# Annotated walk-through: a minibinder for the ascorbate-specific EIIA component

The target is the ascorbate-specific PTS system EIIA component from Gammaproteobacteria, or possibly one domain of it. Proteins of this family belong to the bacterial phosphotransferase system, which couples sugar uptake to phosphorylation. The binder is a minibinder of 76 residues. Every structure and every effect on binding described here was computed by a structure prediction model judging its own interfaces; nothing was measured.

Target sequence: MLKALLVEANAIQLQVDAKNWQEALDIAARPLLEHHFINPSYLHAIKTTTEETGPYYVFEDERFALPHARPEDGVNRLGFSLVTLKHPITIQSSPEVDLIIMLCALDGHSHIEQGLRPIFERLSDARIREQLKQATTKEEVLNLL

Starting binder sequence: MKIRVKPEYAYKLPPSKRGVEFSDEGNEVKDEDGEQIYFAVVLKLSDGSELVVLETDKNKGLYFYLKRDEVEILEE

Here is the predicted structure of the unmutated complex.
């Protein structure tokens, strides 16, 4: 459940300043680390994989990012972290993004059916994406999701 | 299922894939014309749109995303 897991991890952070994509990932990962959804190795794997393969988690047309790594990289349970950026960033050669949803799942089925599905049921709509990017309160975000 | 990425959308695959050989490292195969074939899951959303989710053996558990109209679905 997307909304419930965001609330449990206190993982909605809006209009955040990040200097670069590494800092943006740090910010997104922090509530998941603090609430034990992921281990530090998971964040490390996302960064390392980004360096090795490029920004595999960026939706270029939709201008948002869905950072994730493999379950064995350090996932303890299904979780989400949502960050919007005051100033969009590039992730290496990607288009600029200002909406980040970090996803961690225990396996491929959970990744697709419990992770991607609830995200894209809402974020396939460009109006929802724009409203999320402009939101200034957690209540606004939760009402959109 | 097996899919082929339409040429005009091949740029959406990660840049590192363009320099990586698709040899015996993954579940990617090539058709008789040498075009890359991928294994994917198609996620159908309630508004009728579809998300195509690709995974390579080299990066098992690492997912790439395309839209339904960016791929061709191949029969077995």
């Amino acid at each position: 459940m997307l909304k419930a897991l965001l609330v449990e991890a206190n993982a909605i952070q809006l209009q955040v300043d990040a200097k670069n994509w590494q800092e943006a990932l740090d910010i997104a990962a922090r509530p998941l680390l603090e609430h034990h959804f992921i281990n530090p190795s998971y964040l490390h794997a996302i960064k390392t994989t980004t360096e090795e393969t490029g920004p595999y988690y960026v939706f270029e047309d939709e201008r948002f990012a869905l950072p994730h790594a493999r379950p064995e990289d350090g996932v303890n349970r299904l979780g989400f972290s949502l960050v919007t950026l005051k100033h969009p960033i590039t992730i290496q050669s990607s288009p600029e993004v200002d909406l980040i949803i970090m996803l961690c799942a225990l396996d491929g089925h959970s990744h697709i059916e419990q992770g991607l599905r609830p995200i894209f049921e809402r974020l396939s709509d460009a109006r929802i994406r724009e409203q999320l990017k402009q939101a200034t309160t957690k209540e606004e975000v939760l009402n959109l999701l | 299922m097996k899919i082929r990425v339409k040429p005009e959308y091949a740029y959406k695959l990660p840049p590192s894939k363009r320099g990586v050989e698709f040899s015996d490292e993954g579940n990617e195969v090539k058709d008789e014309d040498g075009e890359q074939i991928y294994f994917a899951v198609v996620l159908k959303l309630s508004d009728g749109s579809e998300l195509v989710v690709l995974e390579t053996d080299k990066n098992k558990g690492l997912y790439f995303y395309l839209k339904r109209d960016e791929v061709e679905i191949l029969e077995e």

The target site combines three kinds of surface. Its helices offer a greasy strip, I112, L116 and F120, with R117, E121 and S124 close by. A loop adds the aromatic residues Y56, Y57 and F59, then the acidic residues E60, D61 and E62. H68 and R70 supply polar and positively charged groups.

In the starting model, the binder's V41, L43 and L45 lay along the target's helical strip. The binder's L62 and F64 met the target's Y56, while the binder's Y65 touched F59, H68 and L116 and hydrogen-bonded to H111. At the edges, the binder's S46 and D47 hydrogen-bonded to the target's E121 and S124, and the binder's K67 formed a salt bridge with D61 and E62.

## Trial 1: Y to W at position 11

This trial changed Y to W at position 11, in a binder loop. The mutation is predicted not to matter for binding, so the starting design remained the best design so far. Y11 had made only slight contact with the target's E60, and W11 rested more fully against it. A likely reason for the small effect is that a larger aromatic ring gains little from a charged neighbor at the edge.

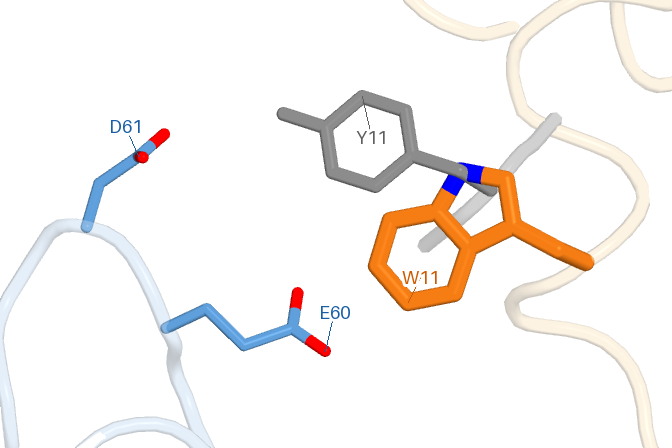
Y11W in close-up, with the old side chain gray, the new one orange, and the target's E60 and D61 blue. Here and below, any dashes link polar atoms that lie close in one sampled model; only those that persist from model to model count as bonds in the text.

## Trial 2: Y to H at position 11, F to W at position 22

Two loop mutations came together here: Y to H at position 11 and F to W at position 22. Their likely effect is that predicted binding gets stronger, and this variant became the best design so far. The contacts don't explain why. H11 lost the slight touch on the target's E60, and position 22 had no lasting contact before or after. Elsewhere, the binder's K17 gained a hydrogen bond to the backbone of the target's E52. The two mutations can't be told apart.

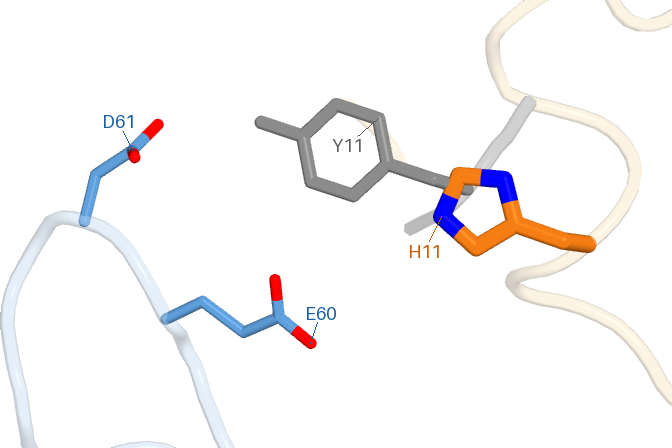
Y11H in close-up, with the target's E60 and D61.

## Trial 3: Q to K at position 36, D to N at position 47

This trial paired Q to K at position 36, on strand 3, with D to N at position 47, in the loop that follows. The variant probably binds less strongly, by prediction, and was not carried forward. Position 36 touched nothing on the target either way, and N47 kept D47's hydrogen bond to the target's S124. The losses lay elsewhere: the binder's P14 left T53, and K17 left E52. Neither mutation can be singled out.

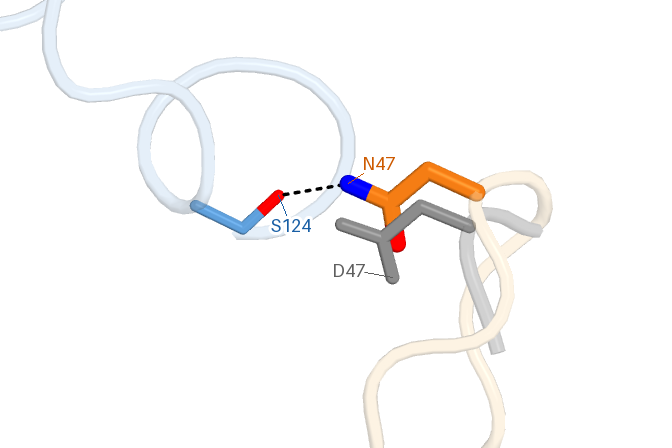
D47N in close-up, with the target's S124.

## Trial 4: E to V at position 21, Y to F at position 65

Here E became V at position 21, in a loop, and Y became F at position 65, on strand 5. Together they probably impair binding, according to the model, so the best design so far stood. Position 21 had no lasting target contact. F65 still lay against the target's F59, H68 and L116, but without its hydroxyl it lost the hydrogen bond to H111. That loss may have contributed, though the paired mutation leaves it unproven.

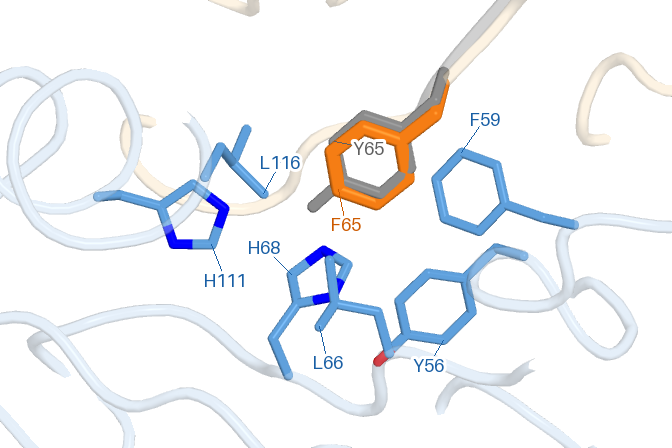
Y65F in close-up, with the target's Y56, F59, L66, H68, H111 and L116.

## Trial 5: S to K at position 46

The single mutation was S to K at position 46, in the loop after strand 3. With it, the binder ends up binding worse in the prediction, and S46 was kept. The binder's backbone held its hydrogen bond to the target's E121, but the one made by the serine side chain disappeared. K46 lay against E121 instead. Presumably that contact did not make up for the lost hydrogen bond.

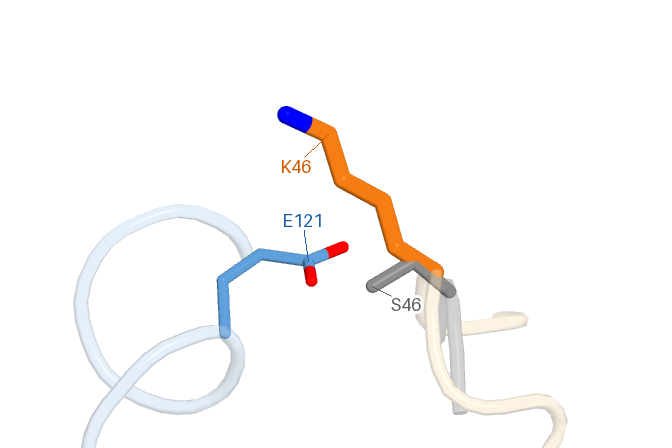
S46K in close-up, with the target's E121.

## Trial 6: L to K at position 62

L was changed to K at position 62, in the loop before strand 5. This mutation seems to hurt predicted binding badly, and it was not carried forward. L62 had nestled against the target's T49, Y56 and R70. K62 gained a hydrogen bond to T49 but lost Y56 and brought its positive charge near that of R70. Repulsion between the two charges, in place of a greasy contact, is a plausible reason.

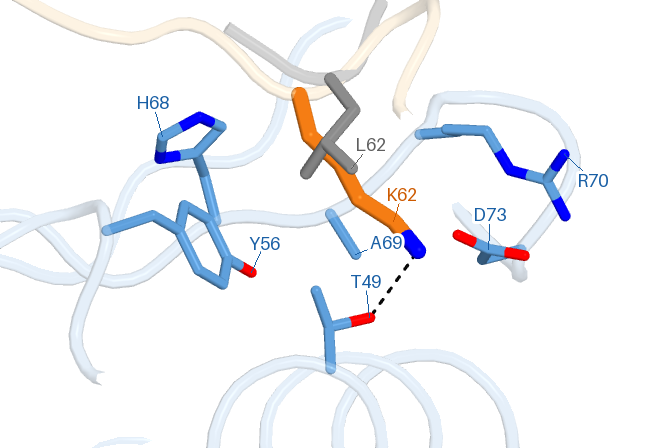
L62K in close-up, with the target's T49, Y56, H68, A69, R70 and D73.

## Trial 7: S to K at position 46, D to N at position 47

These neighboring loop mutations were S to K at position 46 and D to N at position 47. The likely effect is that binding gets weaker, as modelled, and the best design so far did not change. N47 again kept the hydrogen bond to the target's S124, while K46 again lost the side-chain hydrogen bond to E121. Since S to K alone was also predicted to be worse, it probably accounts for at least part of the drop.

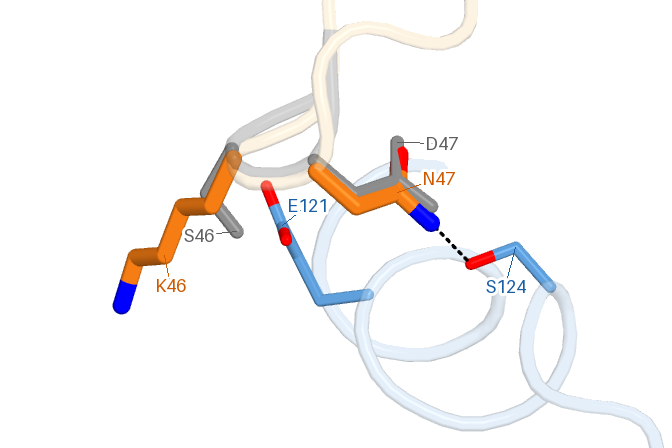
S46K and D47N in close-up, with the target's E121 and S124.

## Trial 8: Q to K at position 36, S to K at position 46

Both mutations introduced K, one replacing Q at position 36 on strand 3, the other replacing S at position 46 in the loop. The variant is predicted to bind less strongly and was set aside. K36 made no target contact. K46 repeated its earlier exchange, trading a side-chain hydrogen bond for looser contact with the target's E121. The binder's Y63 did gain a hydrogen bond to the backbone of G108, evidently without offsetting the loss.

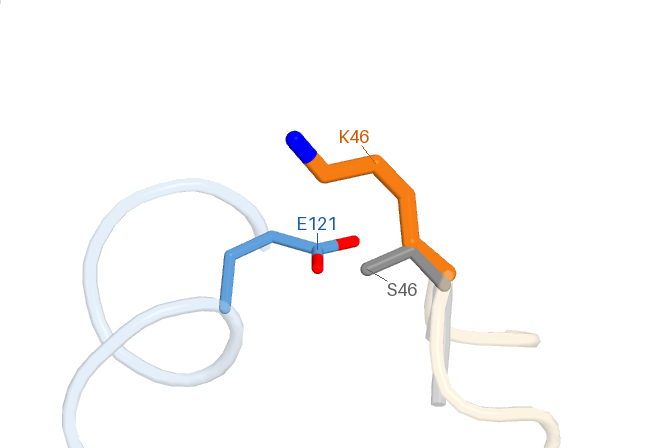
S46K in close-up, with the target's E121.

## Trial 9: L to Y at position 43, F to L at position 64

This trial changed L to Y at position 43, on strand 3, and F to L at position 64, on strand 5. Together they probably impair binding severely, in the model's estimate, and neither was kept. L43 had sat against the target's I112, L116 and R117, and F64 against Y56. With both changed, the model could not place either residue reliably, so there are no new contacts to interpret. The pair leaves the cause open.

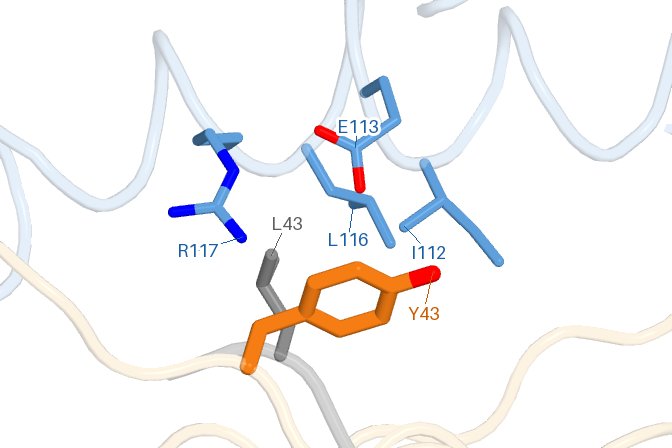
L43Y in close-up, with the target's I112, E113, L116 and R117.

## Trial 10: V to S at position 20, L to H at position 62

Two loop positions changed: V to S at position 20 and L to H at position 62. The binder ends up binding worse in the prediction, and the best design so far was retained. Position 20 had offered only a faint touch on the target's T53, which S20 lost. H62 met A69 and R70 but gave up T49 and Y56. Less greasy contact at position 62 may be part of the reason, though the mutations were not separated.

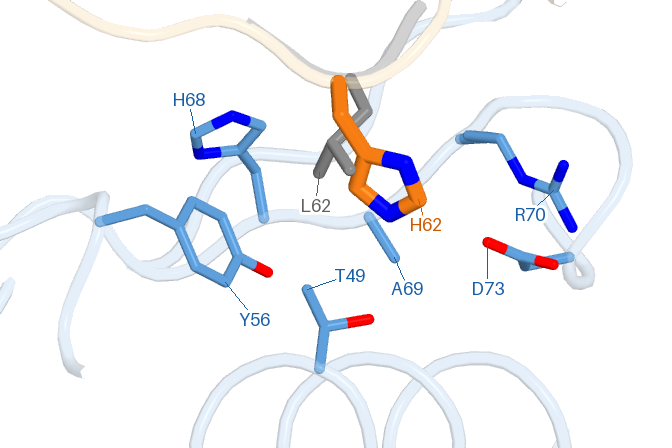
L62H in close-up, with the target's T49, Y56, H68, A69, R70 and D73.

## Trial 11: L to M at position 43, L to E at position 51

Two strand leucines were replaced, L43 by M on strand 3 and L51 by E on strand 4. The pair seems to hurt predicted binding and was not adopted. M43 kept all the target contacts of L43 and added F120. E51 still touched F120, but a charged group suits an aromatic ring less well than leucine does. That makes E51 the likelier problem, though this is only an inference from a joint trial.

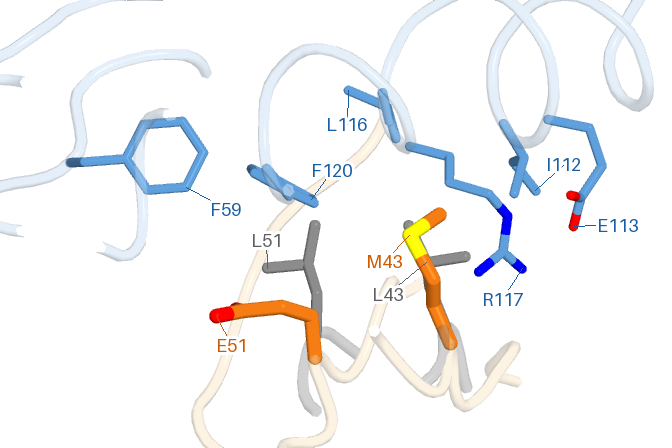
L43M and L51E in close-up, with the target's F59, I112, E113, L116, R117 and F120.

## Trial 12: L to D at position 43

The only mutation was L to D at position 43, in the middle of strand 3. Its likely effect is that binding gets much weaker, by prediction, so L43 stayed. The model no longer gave this residue a dependable placement against the target. A short, negatively charged side chain is a poor substitute for leucine beside I112 and L116, which probably explains the large drop.

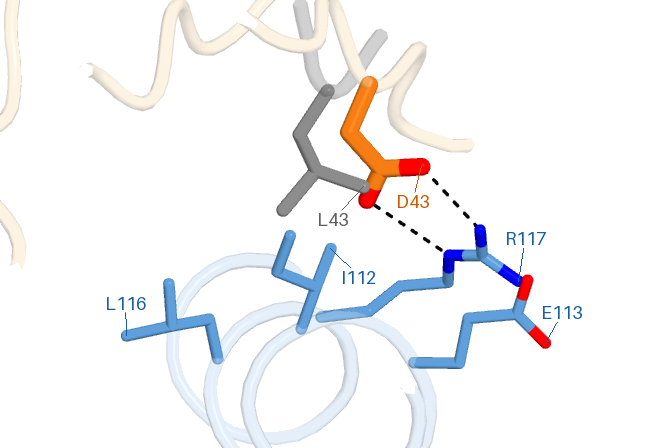
L43D in close-up, with the target's I112, E113, L116 and R117.

## Trial 13: A to L at position 40

A became L at position 40, on strand 3. The variant probably binds far more strongly, as computed, and it became the best design so far. Yet neither A40 nor L40 made lasting contact with the target. Around it, the binder's H11 gained a hydrogen bond to E60, K12 gained one to the backbone of V58, and Y65 reached Y57. K17 lost its bond to E52, and V53 left I112 and L116. The larger, greasier side chain may steady the binder itself, but the contacts can't confirm that.

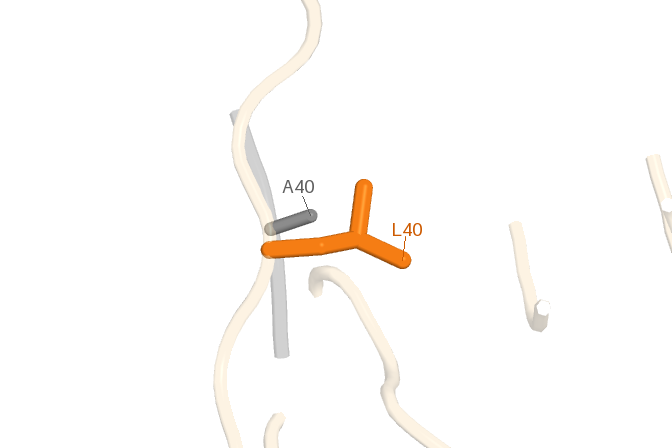
A40L in close-up, where no target residue is close enough to be drawn.

## Trial 14: K to E at position 12, F to Y at position 64

This trial combined K to E at position 12, in a loop, with F to Y at position 64, on strand 5. Together they probably impair binding greatly, the model suggests, and the A40L design stayed in place. Y64 still lay against the target's Y56. E12 lost the hydrogen bond to V58's backbone and put a negative charge near E60, so repulsion may have contributed. The binder's N59 also lost its hydrogen bond to R70, and the joint change leaves the blame unsettled.

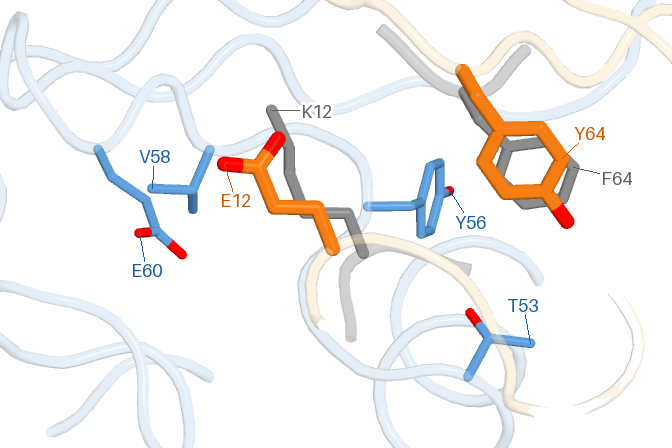
K12E and F64Y in close-up, with the target's T53, Y56, V58 and E60.

## Trial 15: V to T at position 41

V was changed to T at position 41, on strand 3. The binder ends up binding about as well as before in the prediction, and V41 was kept. Both side chains rested against the target's I112. They are close in size, which probably lets threonine fill the same space despite its added polarity.

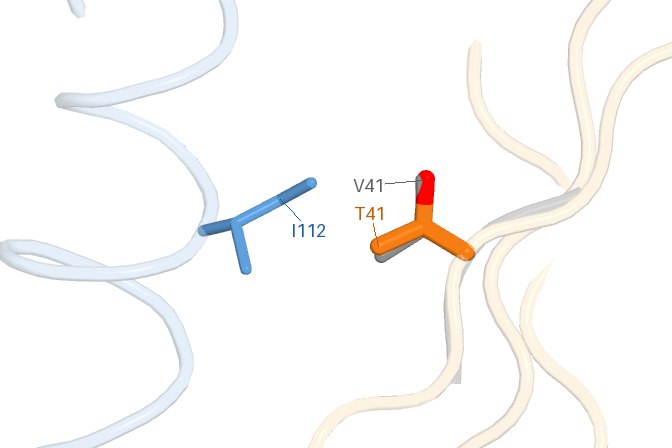
V41T in close-up, with the target's I112.

## Trial 16: K to L at position 17, D to N at position 47

The mutations were K to L at position 17 and D to N at position 47, both in loops. As a pair they seem not to matter for predicted binding, and neither was carried forward. Position 17 had no lasting target contact in this design, before or after. N47 once more kept the hydrogen bond to the target's S124, consistent with asparagine being an adequate polar stand-in for aspartate.

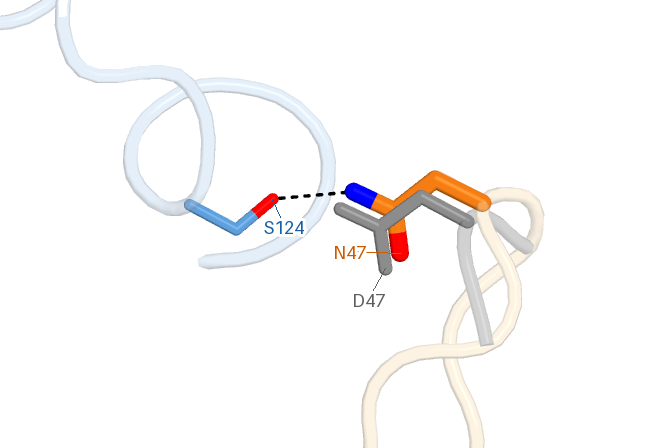
D47N in close-up, with the target's S124.

## The best design overall

The best design overall came from Trial 13. It carries Y11H, F22W and A40L, and is predicted to bind far better than the starting design.

Final binder sequence: MKIRVKPEYAHKLPPSKRGVEWSDEGNEVKDEDGEQIYFLVVLKLSDGSELVVLETDKNKGLYFYLKRDEVEILEE

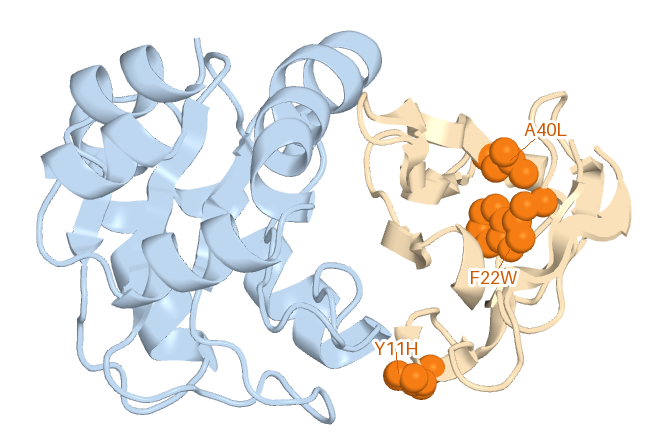
The whole final complex, with the target pale blue, the binder pale orange, and the side chains that differ from the start shown as orange spheres.

## What this target wants from a binder

The predictions favor a greasy center. Position 43 should hold leucine against the target's I112 and L116; aspartate there was very costly. Methionine kept the contacts but was tried only beside L51E, so it remains open. Position 41 accepts valine or threonine. Position 62 also favors leucine, facing T49, Y56 and R70. Lysine was very costly there, and histidine fared worse alongside another mutation.

The rim calls for polar side chains that fit. Serine at position 46 suits E121, and lysine there was predicted to be worse alone and in both pairs. Position 47 can probably be aspartate or asparagine, since both reach S124. Tyrosine at position 65 offers both an aromatic ring and a hydrogen bond to H111, though its hydroxyl was never tested alone. K67 pairs with the acidic D61 and E62 but was never varied. A negative charge at position 12, near E60, looks unwise, with the doubt that comes from a joint trial.

Finally, a position need not touch the target to matter. Leucine at position 40 brought a large predicted gain without direct contact, and the gain from Y11H and F22W together has no clear explanation in the contacts.